Student: The target is a DUF3363 domain-containing protein from Hyphomonadaceae.

Target sequence: MRLEELRRAAAGETNQSGRKYAALETGERFEGVFERTADLAQGRMAIIANEKAFAMVPWRPDLERQRGRSLVIEARERGISWTLPGGRQRGIGR

Starting minibinder: EKPPYPLTPAQKVDMFAVIVREIKEYLRRRGREDALTEEEIAEQALEAVESFEKNGVAKVRPAAQ

Predicted structure:
């Protein structure tokens, strides 16, 4: 149980050195390639990476079909959505 | 109590450790192993755990210029 230790480390370093490093906020989009998975205690995660950053999102079977391909993810208040590059929305309309 | 994607303390520790490893692997694959210090990696990993609790996504920018 090392939660307090993790918080203390972060608080001491990130406190006010200037800017917080980027986190993906609600509504923010991230484009990258689904390159890898990682297994966490809570479940499998997909790793979507580009030349500057990567994002880890909960793995899902429909996401697995995109392994090796570029996609755009968006953090939503109640979940994660994704689309193919090019902007067409496939998950909502029909 | 507040986060939409809550993690237990054990899950946070596990996710933190995995993110640290993934940052190092990301940098290694791109030939940039020395882009961040261990302290910077830990800072990014902790922010990413917090981001996951808030948004369901742990995003990290190890190679930001």
């Amino acid at each position: 149980m090392r939660l307090e230790e993790l918080r203390r480390a972060a608080a001491g370093e990130t406190n006010q050195s200037g800017r917080k490093y980027a986190a993906l906020e609600t509504g923010e989009r991230f484009e990258g390639v689904f390159e890898r998975t990682a297994d966490l205690a809570q479940g499998r995660m997909a790793i979507i990476a580009n030349e500057k950053a990567f994002a880890m999102v909960p793995w899902r079977p429909d996401l697995e079909r995109q392994r090796g391909r570029s996609l755009v993810i968006e953090a939503r208040e109640r979940g994660i959505s994704w689309t193919l590059p090019g902007g067409r929305q496939r998950g909502i309309g029909r | 109590e507040k986060p939409p994607y809550p993690l237990t303390p054990a899950q946070k520790v596990d996710m933190f450790a995995v993110i640290v490893r993934e940052i190092k692997e990301y940098l290694r694959r791109r030939g940039r192993e020395d882009a961040l210090t261990e302290e910077e990696i830990a800072e990014q990993a902790l922010e990413a755990v917090e981001s996951f609790e808030k948004n369901g996504v742990a995003k990290v920018r190890p190679a930001a210029q």

Tutor: The complexes we discuss are computed models, and every binding outcome is a prediction drawn from them rather than a measurement.

Student: Give me a call on the binder substitutions D14→E/Q44→L: keep, cut, or indifferent?

Tutor: Indifferent; predicted binding is flat, so the starting design remains the running best. In the binder's first helix, E14 preserves the aspartate's hydrogen bond to the backbone of target A41, while resting against L40 instead of A41. Either acid seems to serve. Position 44, in the second helix, makes no lasting contact before or after.

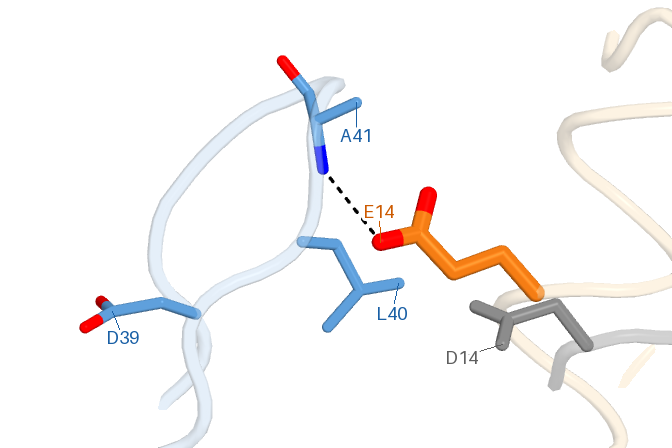
Binder D14→E beside target D39, L40 and A41, with the old side chain gray, the new one orange and target residues blue. Only one of the repeated predictions is pictured each time, with dashes for its possible hydrogen bonds; the discussion ignores those that don't recur across predictions.

Student: Does R30→H/V57→A retain, exceed, or fall short of the running best's binding?

Tutor: It is predicted to fall short. Binder R30, in the first helix, forms a salt bridge with target E35 and a hydrogen bond to the N50 backbone; histidine only grazes that area. In a binder loop, A57 still touches target I80 but loses target V57. The pose also shifts, and this design alone cannot assign the blame.

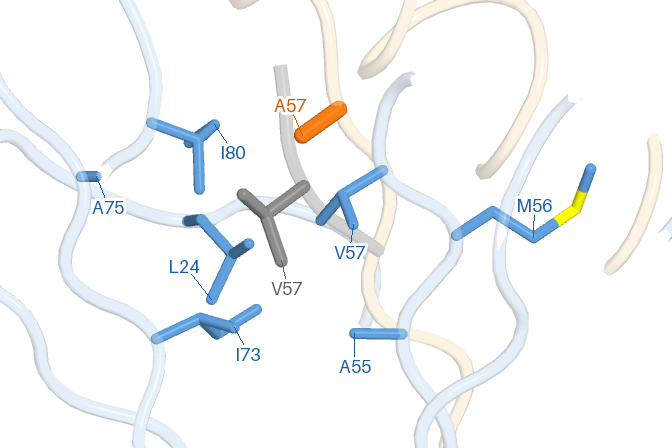
Binder V57→A near target L24, V57 and I80.

Student: Would R30→N/R32→Y give the target a stronger partner?

Tutor: No, a weaker one is predicted. Binder N30 has no stable hold on the target, and binder Y26 loses target A49. Loop position 32 merely brushes target E51 either way, which makes the missing arginine at 30 the likelier cause.

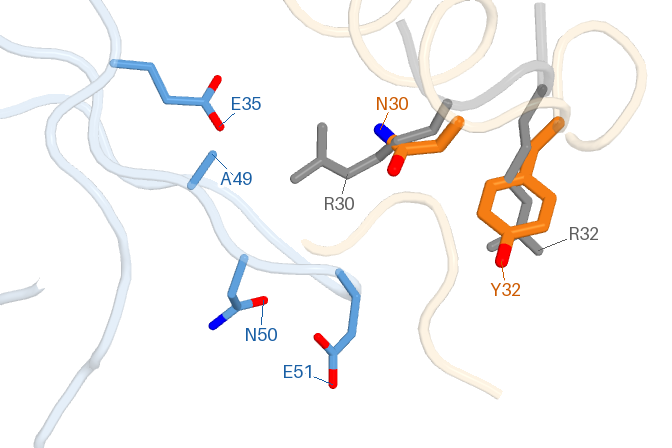
Binder R30→N/R32→Y near target E35, N50 and E51.

Student: Keep, cut, or indifferent on Y5→K/Y26→W?

Tutor: Cut; modelled binding worsens. Binder Y26, in the first helix, lies against target A49, A53 and F54 and hydrogen-bonds to the backbone from N50 through A53. Tryptophan still fits against that loop but, lacking the hydroxyl, bonds only to N50. The binder's loop residue 5 also loses its bond to the target G79 backbone, so either loss could matter.

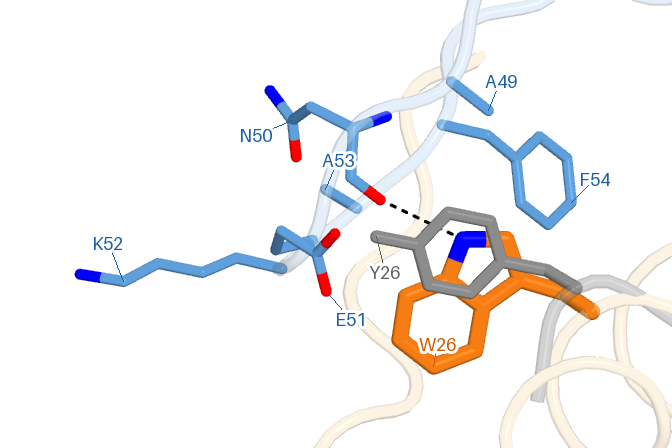
Binder Y26→W beside target residues A49 through F54.

Student: Determine whether V57→I/A58→V retains, exceeds, or falls short of the running best's binding.

Tutor: It retains it in the model, and neither substitution is carried forward. Binder I57 keeps target I80 and trades target V57 for L24 and A75. On the binder's strand, V58 preserves the backbone pairing with target M56 and also leans against it. Slightly larger hydrophobic residues appear tolerated here.

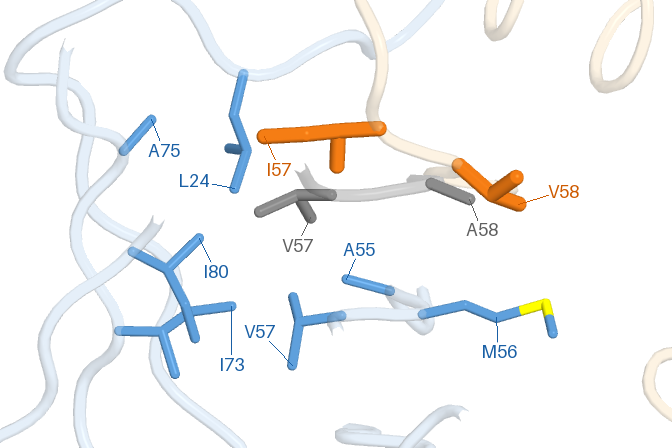
Binder V57→I/A58→V among target L24, M56, A75 and I80.

Student: Could you check whether I19→Q/E39→L makes a stronger partner?

Tutor: No, a far weaker one is predicted. Binder I19, in the first helix, rests on target M56, while E39, in the second, has no persistent contact. The variant cannot be placed reliably, so its contacts are unknown. A polar amide may suit that hydrophobic spot poorly, but I cannot exclude an effect of E39→L.

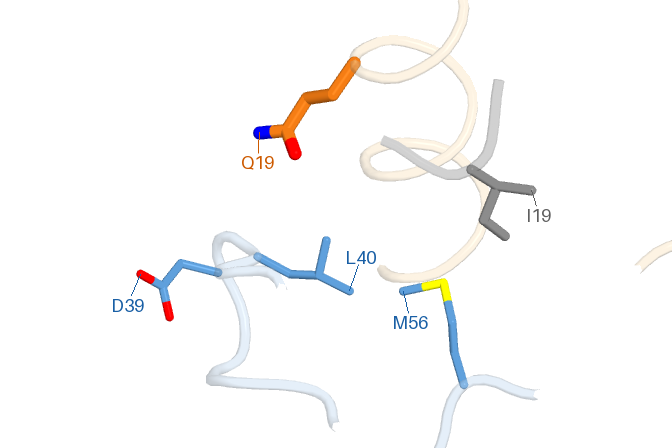
Binder I19→Q, laid onto the earlier design's pose, near target D39, L40 and M56.

Student: What is your call on F16→R/R30→K?

Tutor: Indifferent; computed binding is level. The first helix's residue 16 loses target L6, as does binder L46. Binder K30 lies against target E51, without arginine's links to E35 and N50. Those particular links therefore look dispensable; given the histidine and asparagine designs, a long, positive side chain may be what counts.

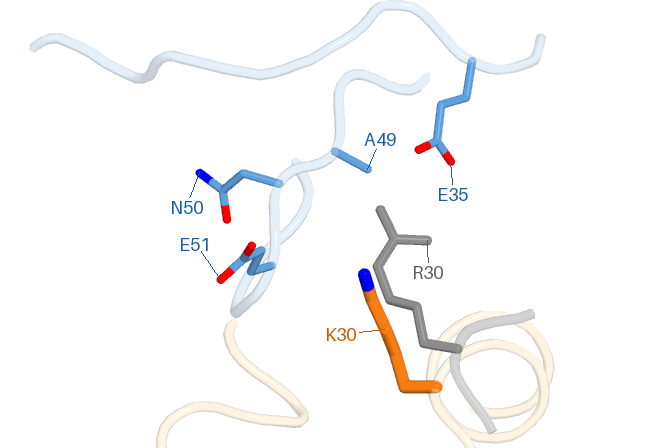
Binder R30→K near target E35, N50 and E51.

Student: Does E25→R/K59→V match, exceed, or fall short of the running best?

Tutor: It exceeds it in predicted binding and becomes the running best. On the binder's strand, K59 has a salt bridge to target E28 and touches F30. Valine gives up the bridge and nestles among target L24, F30 and A55, plausibly a good setting for a hydrophobic residue that favors strands. In the first helix, R25 still touches target R36 but brings like charges together, so its contacts suggest no benefit. Still, neither substitution is tested alone.

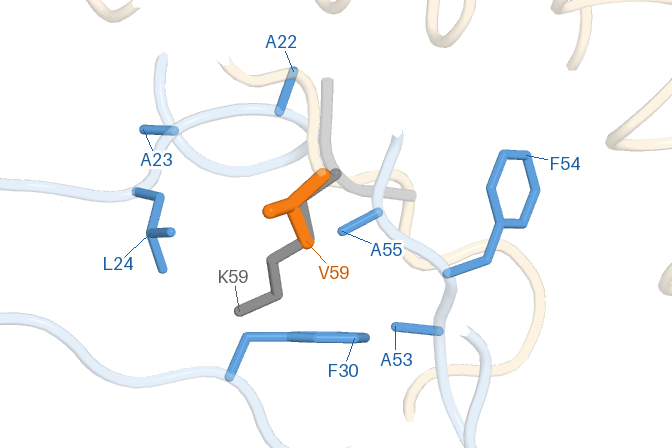
Binder K59→V among target L24, F30 and A55.

Student: On that background, does G56→M/P62→E give the target a stronger partner?

Tutor: No, the model gives a weaker one. These loop positions flank the binder's strand. Residue 62 loses its contact with target F54, and residue 56 its faint touch on target P58. Glycine permits unusual turns and proline restricts the backbone, so replacing them may also unsettle the strand.

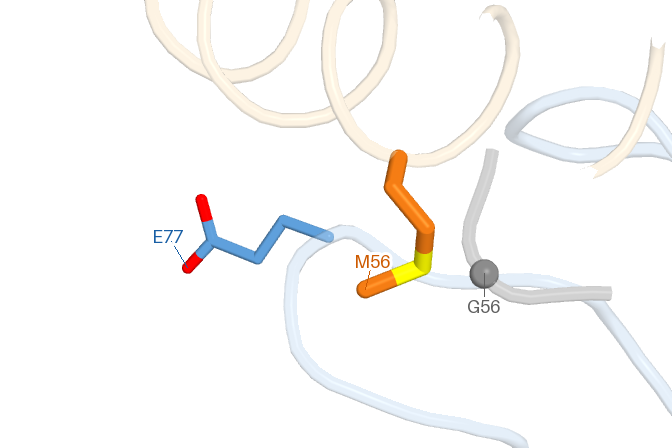
Binder G56→M near target E77, with the old binder laid onto the new pose.

Student: Give me a call on E43→Q/E50→D.

Tutor: Indifferent; expected binding is unchanged. Both sit in the binder's second helix. Q43 removes a negative charge close to target E13 but forms no lasting contact, and position 50 has none with either acid. That repulsion apparently costs little.

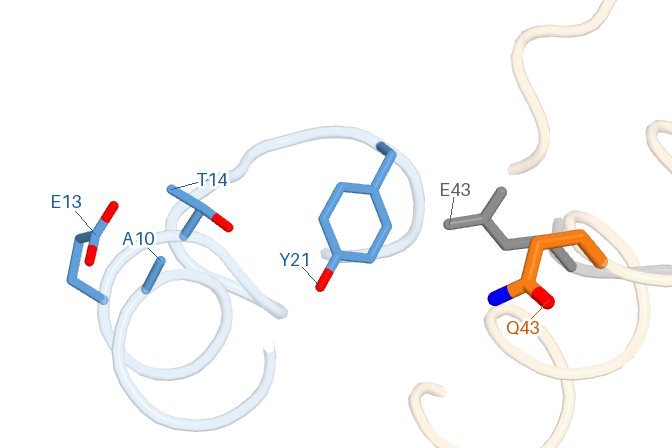
Binder E43→Q near target A10, E13 and Y21.

Student: Does E22→D/F52→Y retain the running best's binding, exceed it, or fall short?

Tutor: It is predicted to retain it, so the running best stands. In the binder's first helix, the shorter D22 keeps the salt bridge to target R36 and the contact with F54, but loses I47. In the second helix, Y52 stays on target M45 and adds Q42. Preserving the charge and the ring seems sufficient.

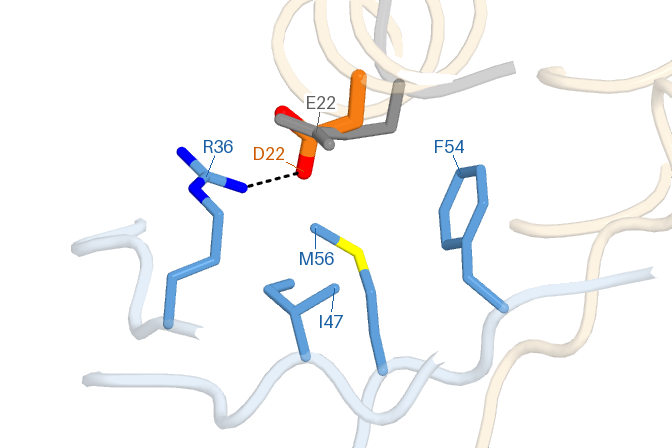
Binder E22→D beside target R36, I47 and F54.

Student: Is the design with D14→P/R29→N a stronger partner?

Tutor: No, it is computed to be weaker. Binder P14 loses the hydrogen bond to target A41 and scarcely reaches L40. Proline also lacks a backbone amide hydrogen, which may disturb the first helix. Further along, N29 removes a positive charge near target R36 but holds nothing itself. I suspect the proline, though the effects are not separated.

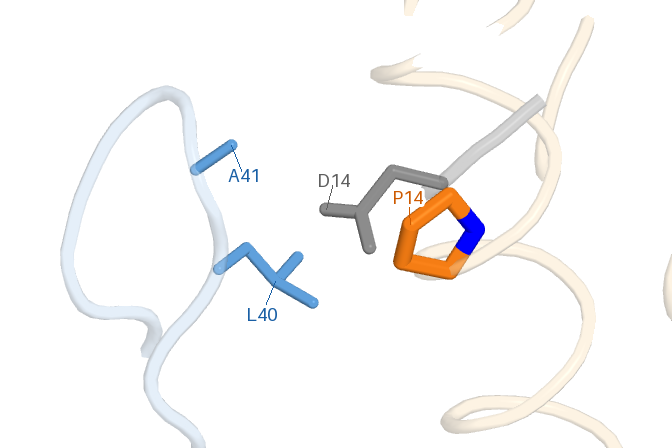
Binder D14→P beside target L40 and A41.

Student: Keep, cut, or indifferent on V49→I/V57→A?

Tutor: Keep; predicted binding improves, and both join the running best. Position 49, in the binder's second helix, has no stable target contact either way, and A57 again keeps target I80 while losing target V57. Elsewhere, binder Y5 bonds to the target R78 backbone, and binder S51 and V59 gain target A23 and A22, while binder I19 and V59 lose target M56 and F30. The local contacts don't explain the gain; a subtle repacking might. This also points to R30→H as the trouble in the earlier design containing V57→A.

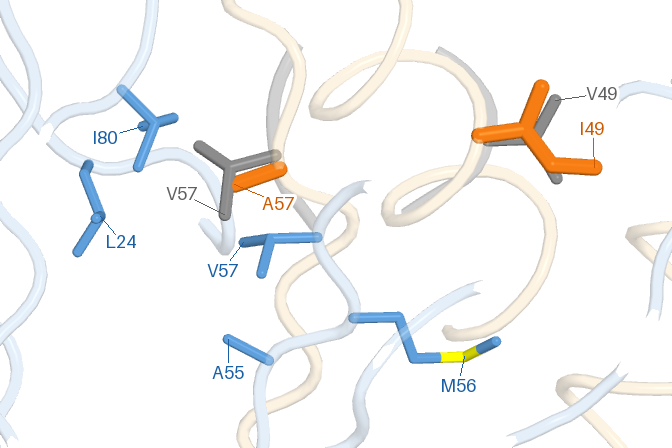
Binder V49→I/V57→A with target M56, V57 and I80.

Student: Determine how E43→W/A58→F compares with that running best.

Tutor: It falls far short in the prediction. Binder E43 now has a salt bridge to target R19, which tryptophan forfeits. Binder F58 meets target V57, P58 and A75 but loses the backbone pairing with M56. The pose shifts, and binder A57 and V59 lose their hydrophobic partners. Since valine is tolerated at 58, the ring may be too bulky for the strands to pair there.

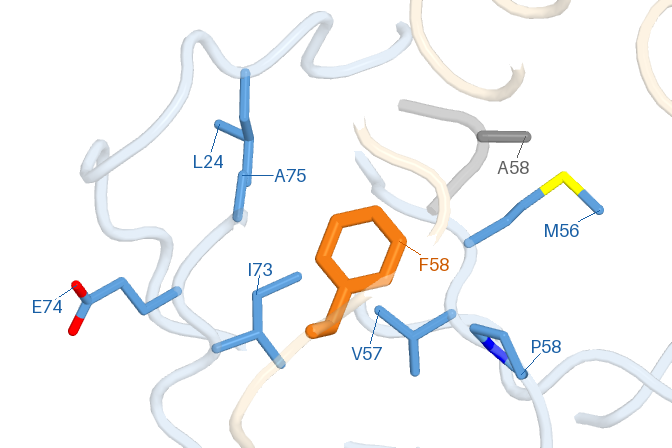
Binder A58→F near target M56, P58 and A75, with the old binder laid onto the new pose.

Student: Would E22→L/E43→V offer the target a stronger partner?

Tutor: No, a weaker one is expected. Binder L22 still covers target I47 and F54, and V43 finds target A10, but the salt bridges to target R36 and R19 are gone. As aspartate is tolerated at 22, the negative charge probably matters there, though position 43 may share the blame.

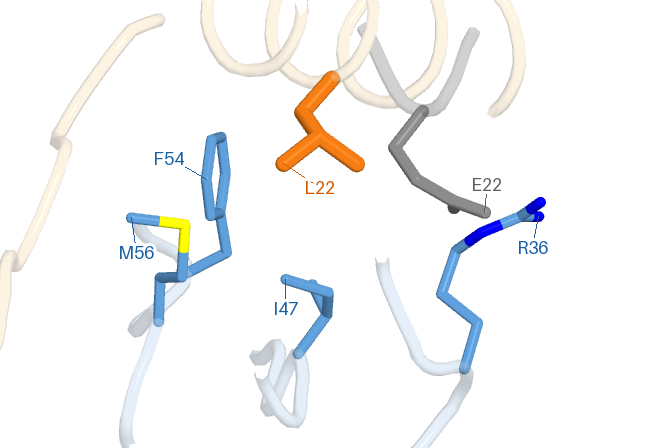
Binder E22→L beside target R36, I47 and F54.

Student: Your call on R30→V/E43→Q?

Tutor: Cut; computed binding drops. Binder V30 loses the hydrogen bond to the target N50 backbone, and Q43 the salt bridge to target R19. The earlier design with E43→Q is neutral, but it has no such bridge to lose, so both substitutions remain suspects here.

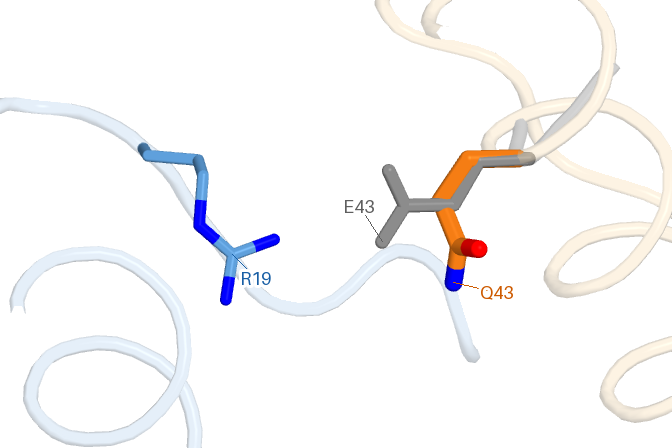
Binder E43→Q beside target R19.

Student: Does R21→I/R61→L retain, exceed, or fall short of the running best's binding?

Tutor: It falls short in the model. In the loop after the binder's strand, R61 hydrogen-bonds to the backbones of target Y21 and A22 and pairs with the charge of E28. Leucine touches target Y21, K52 and A53 but cannot replace those polar links. That seems the greater loss, since R21, in the binder's first helix, gives up only a glancing contact with target A38.

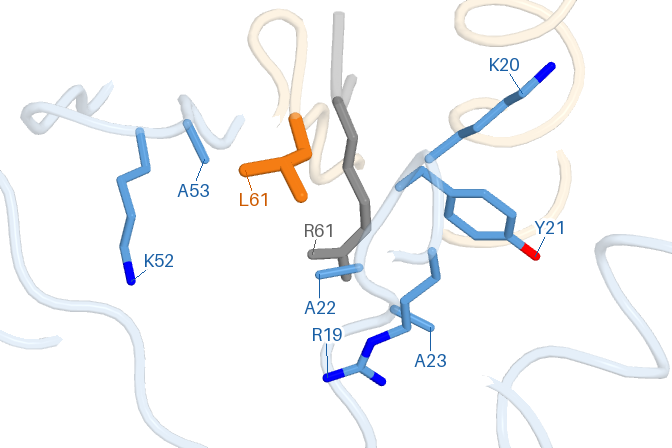
Binder R61→L among target Y21, A22, K52 and A53.

Student: Could you check whether Q11→S/V59→W makes a stronger partner?

Tutor: No, the prediction is a weaker one. Binder W59 spreads beyond target A22 and L24 to A23, F30 and A53. In the first helix, S11 adds hydrogen bonds to target Q42, which glutamine only touches. Yet binder Y5, D14 and V18 lose contacts with target R78, A41 and L40, respectively. Making room for the new contacts may loosen more useful ones.

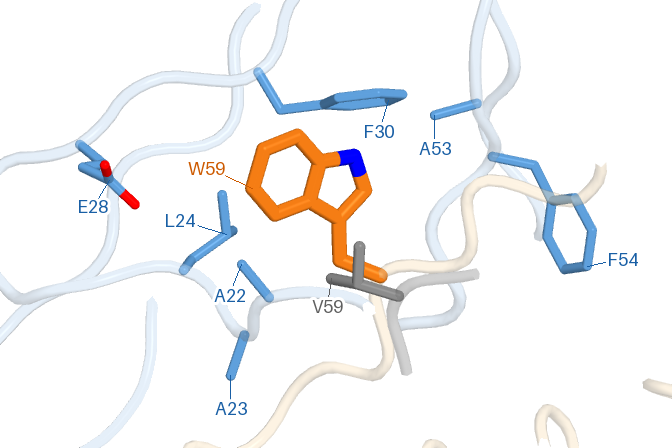
Binder V59→W near target A22, L24 and F30, with the old binder laid onto the new pose.

Student: Keep, cut, or indifferent on R30→E/E47→K?

Tutor: Cut; predicted binding worsens sharply. The binder adopts a different pose. Its residue 30 loses the bond to target N50 and just skims S17, while residue 47, in the second helix, leaves target A22 and hardly reaches A23. An acid at 30 could be repelled by target E35 and E51, but the two charge reversals come together.

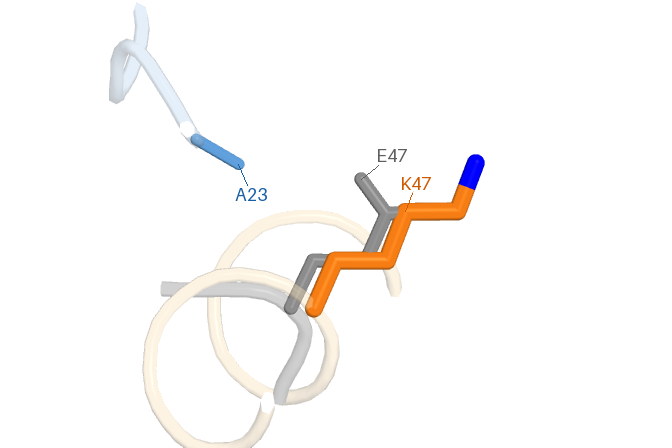
Binder E47→K near target A23, with the old binder laid onto the new pose.

Student: Which design is best overall?

Tutor: The one carrying E25→R/V49→I/V57→A/K59→V. It is predicted to bind better than the start, and its interface is modelled with confidence.

Its sequence: EKPPYPLTPAQKVDMFAVIVREIKRYLRRRGREDALTEEEIAEQALEAIESFEKNGAAVVRPAAQ

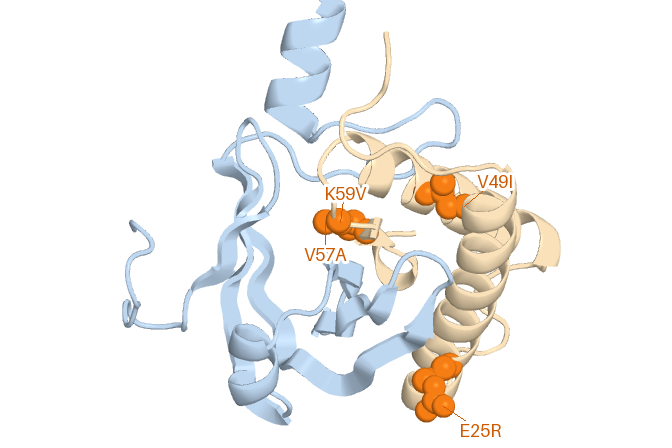
The whole final complex, with the target pale blue, the binder pale orange and side chains that differ from the start as orange spheres.

Student: What does this target want from a binder?

Tutor: The predictions favor a binder strand whose residues 58 and 60 pair with the backbone of target M56 and F54. Around that pairing, they favor alanine or valine at 58, a compact hydrophobic residue at 59, and keeping G56, R61 and P62. The binder's I49 and A57 are favored together, as are R25 and V59.

Along the first helix, they favor an acid at 14 near target A41, a hydrophobic residue at 19, an acid at 22 facing target R36, tyrosine at 26 against the target's N50 to A53 loop, and arginine or lysine at 30. In the second helix, E43 looks worth keeping where it reaches target R19.

They disfavor large rings at binder positions 58 and 59, proline at 14, a short or acidic residue at 30, and hydrophobic replacements for the salt bridges at 22, 43 and 61. Because the substitutions all come in pairs, each single-position preference remains an inference.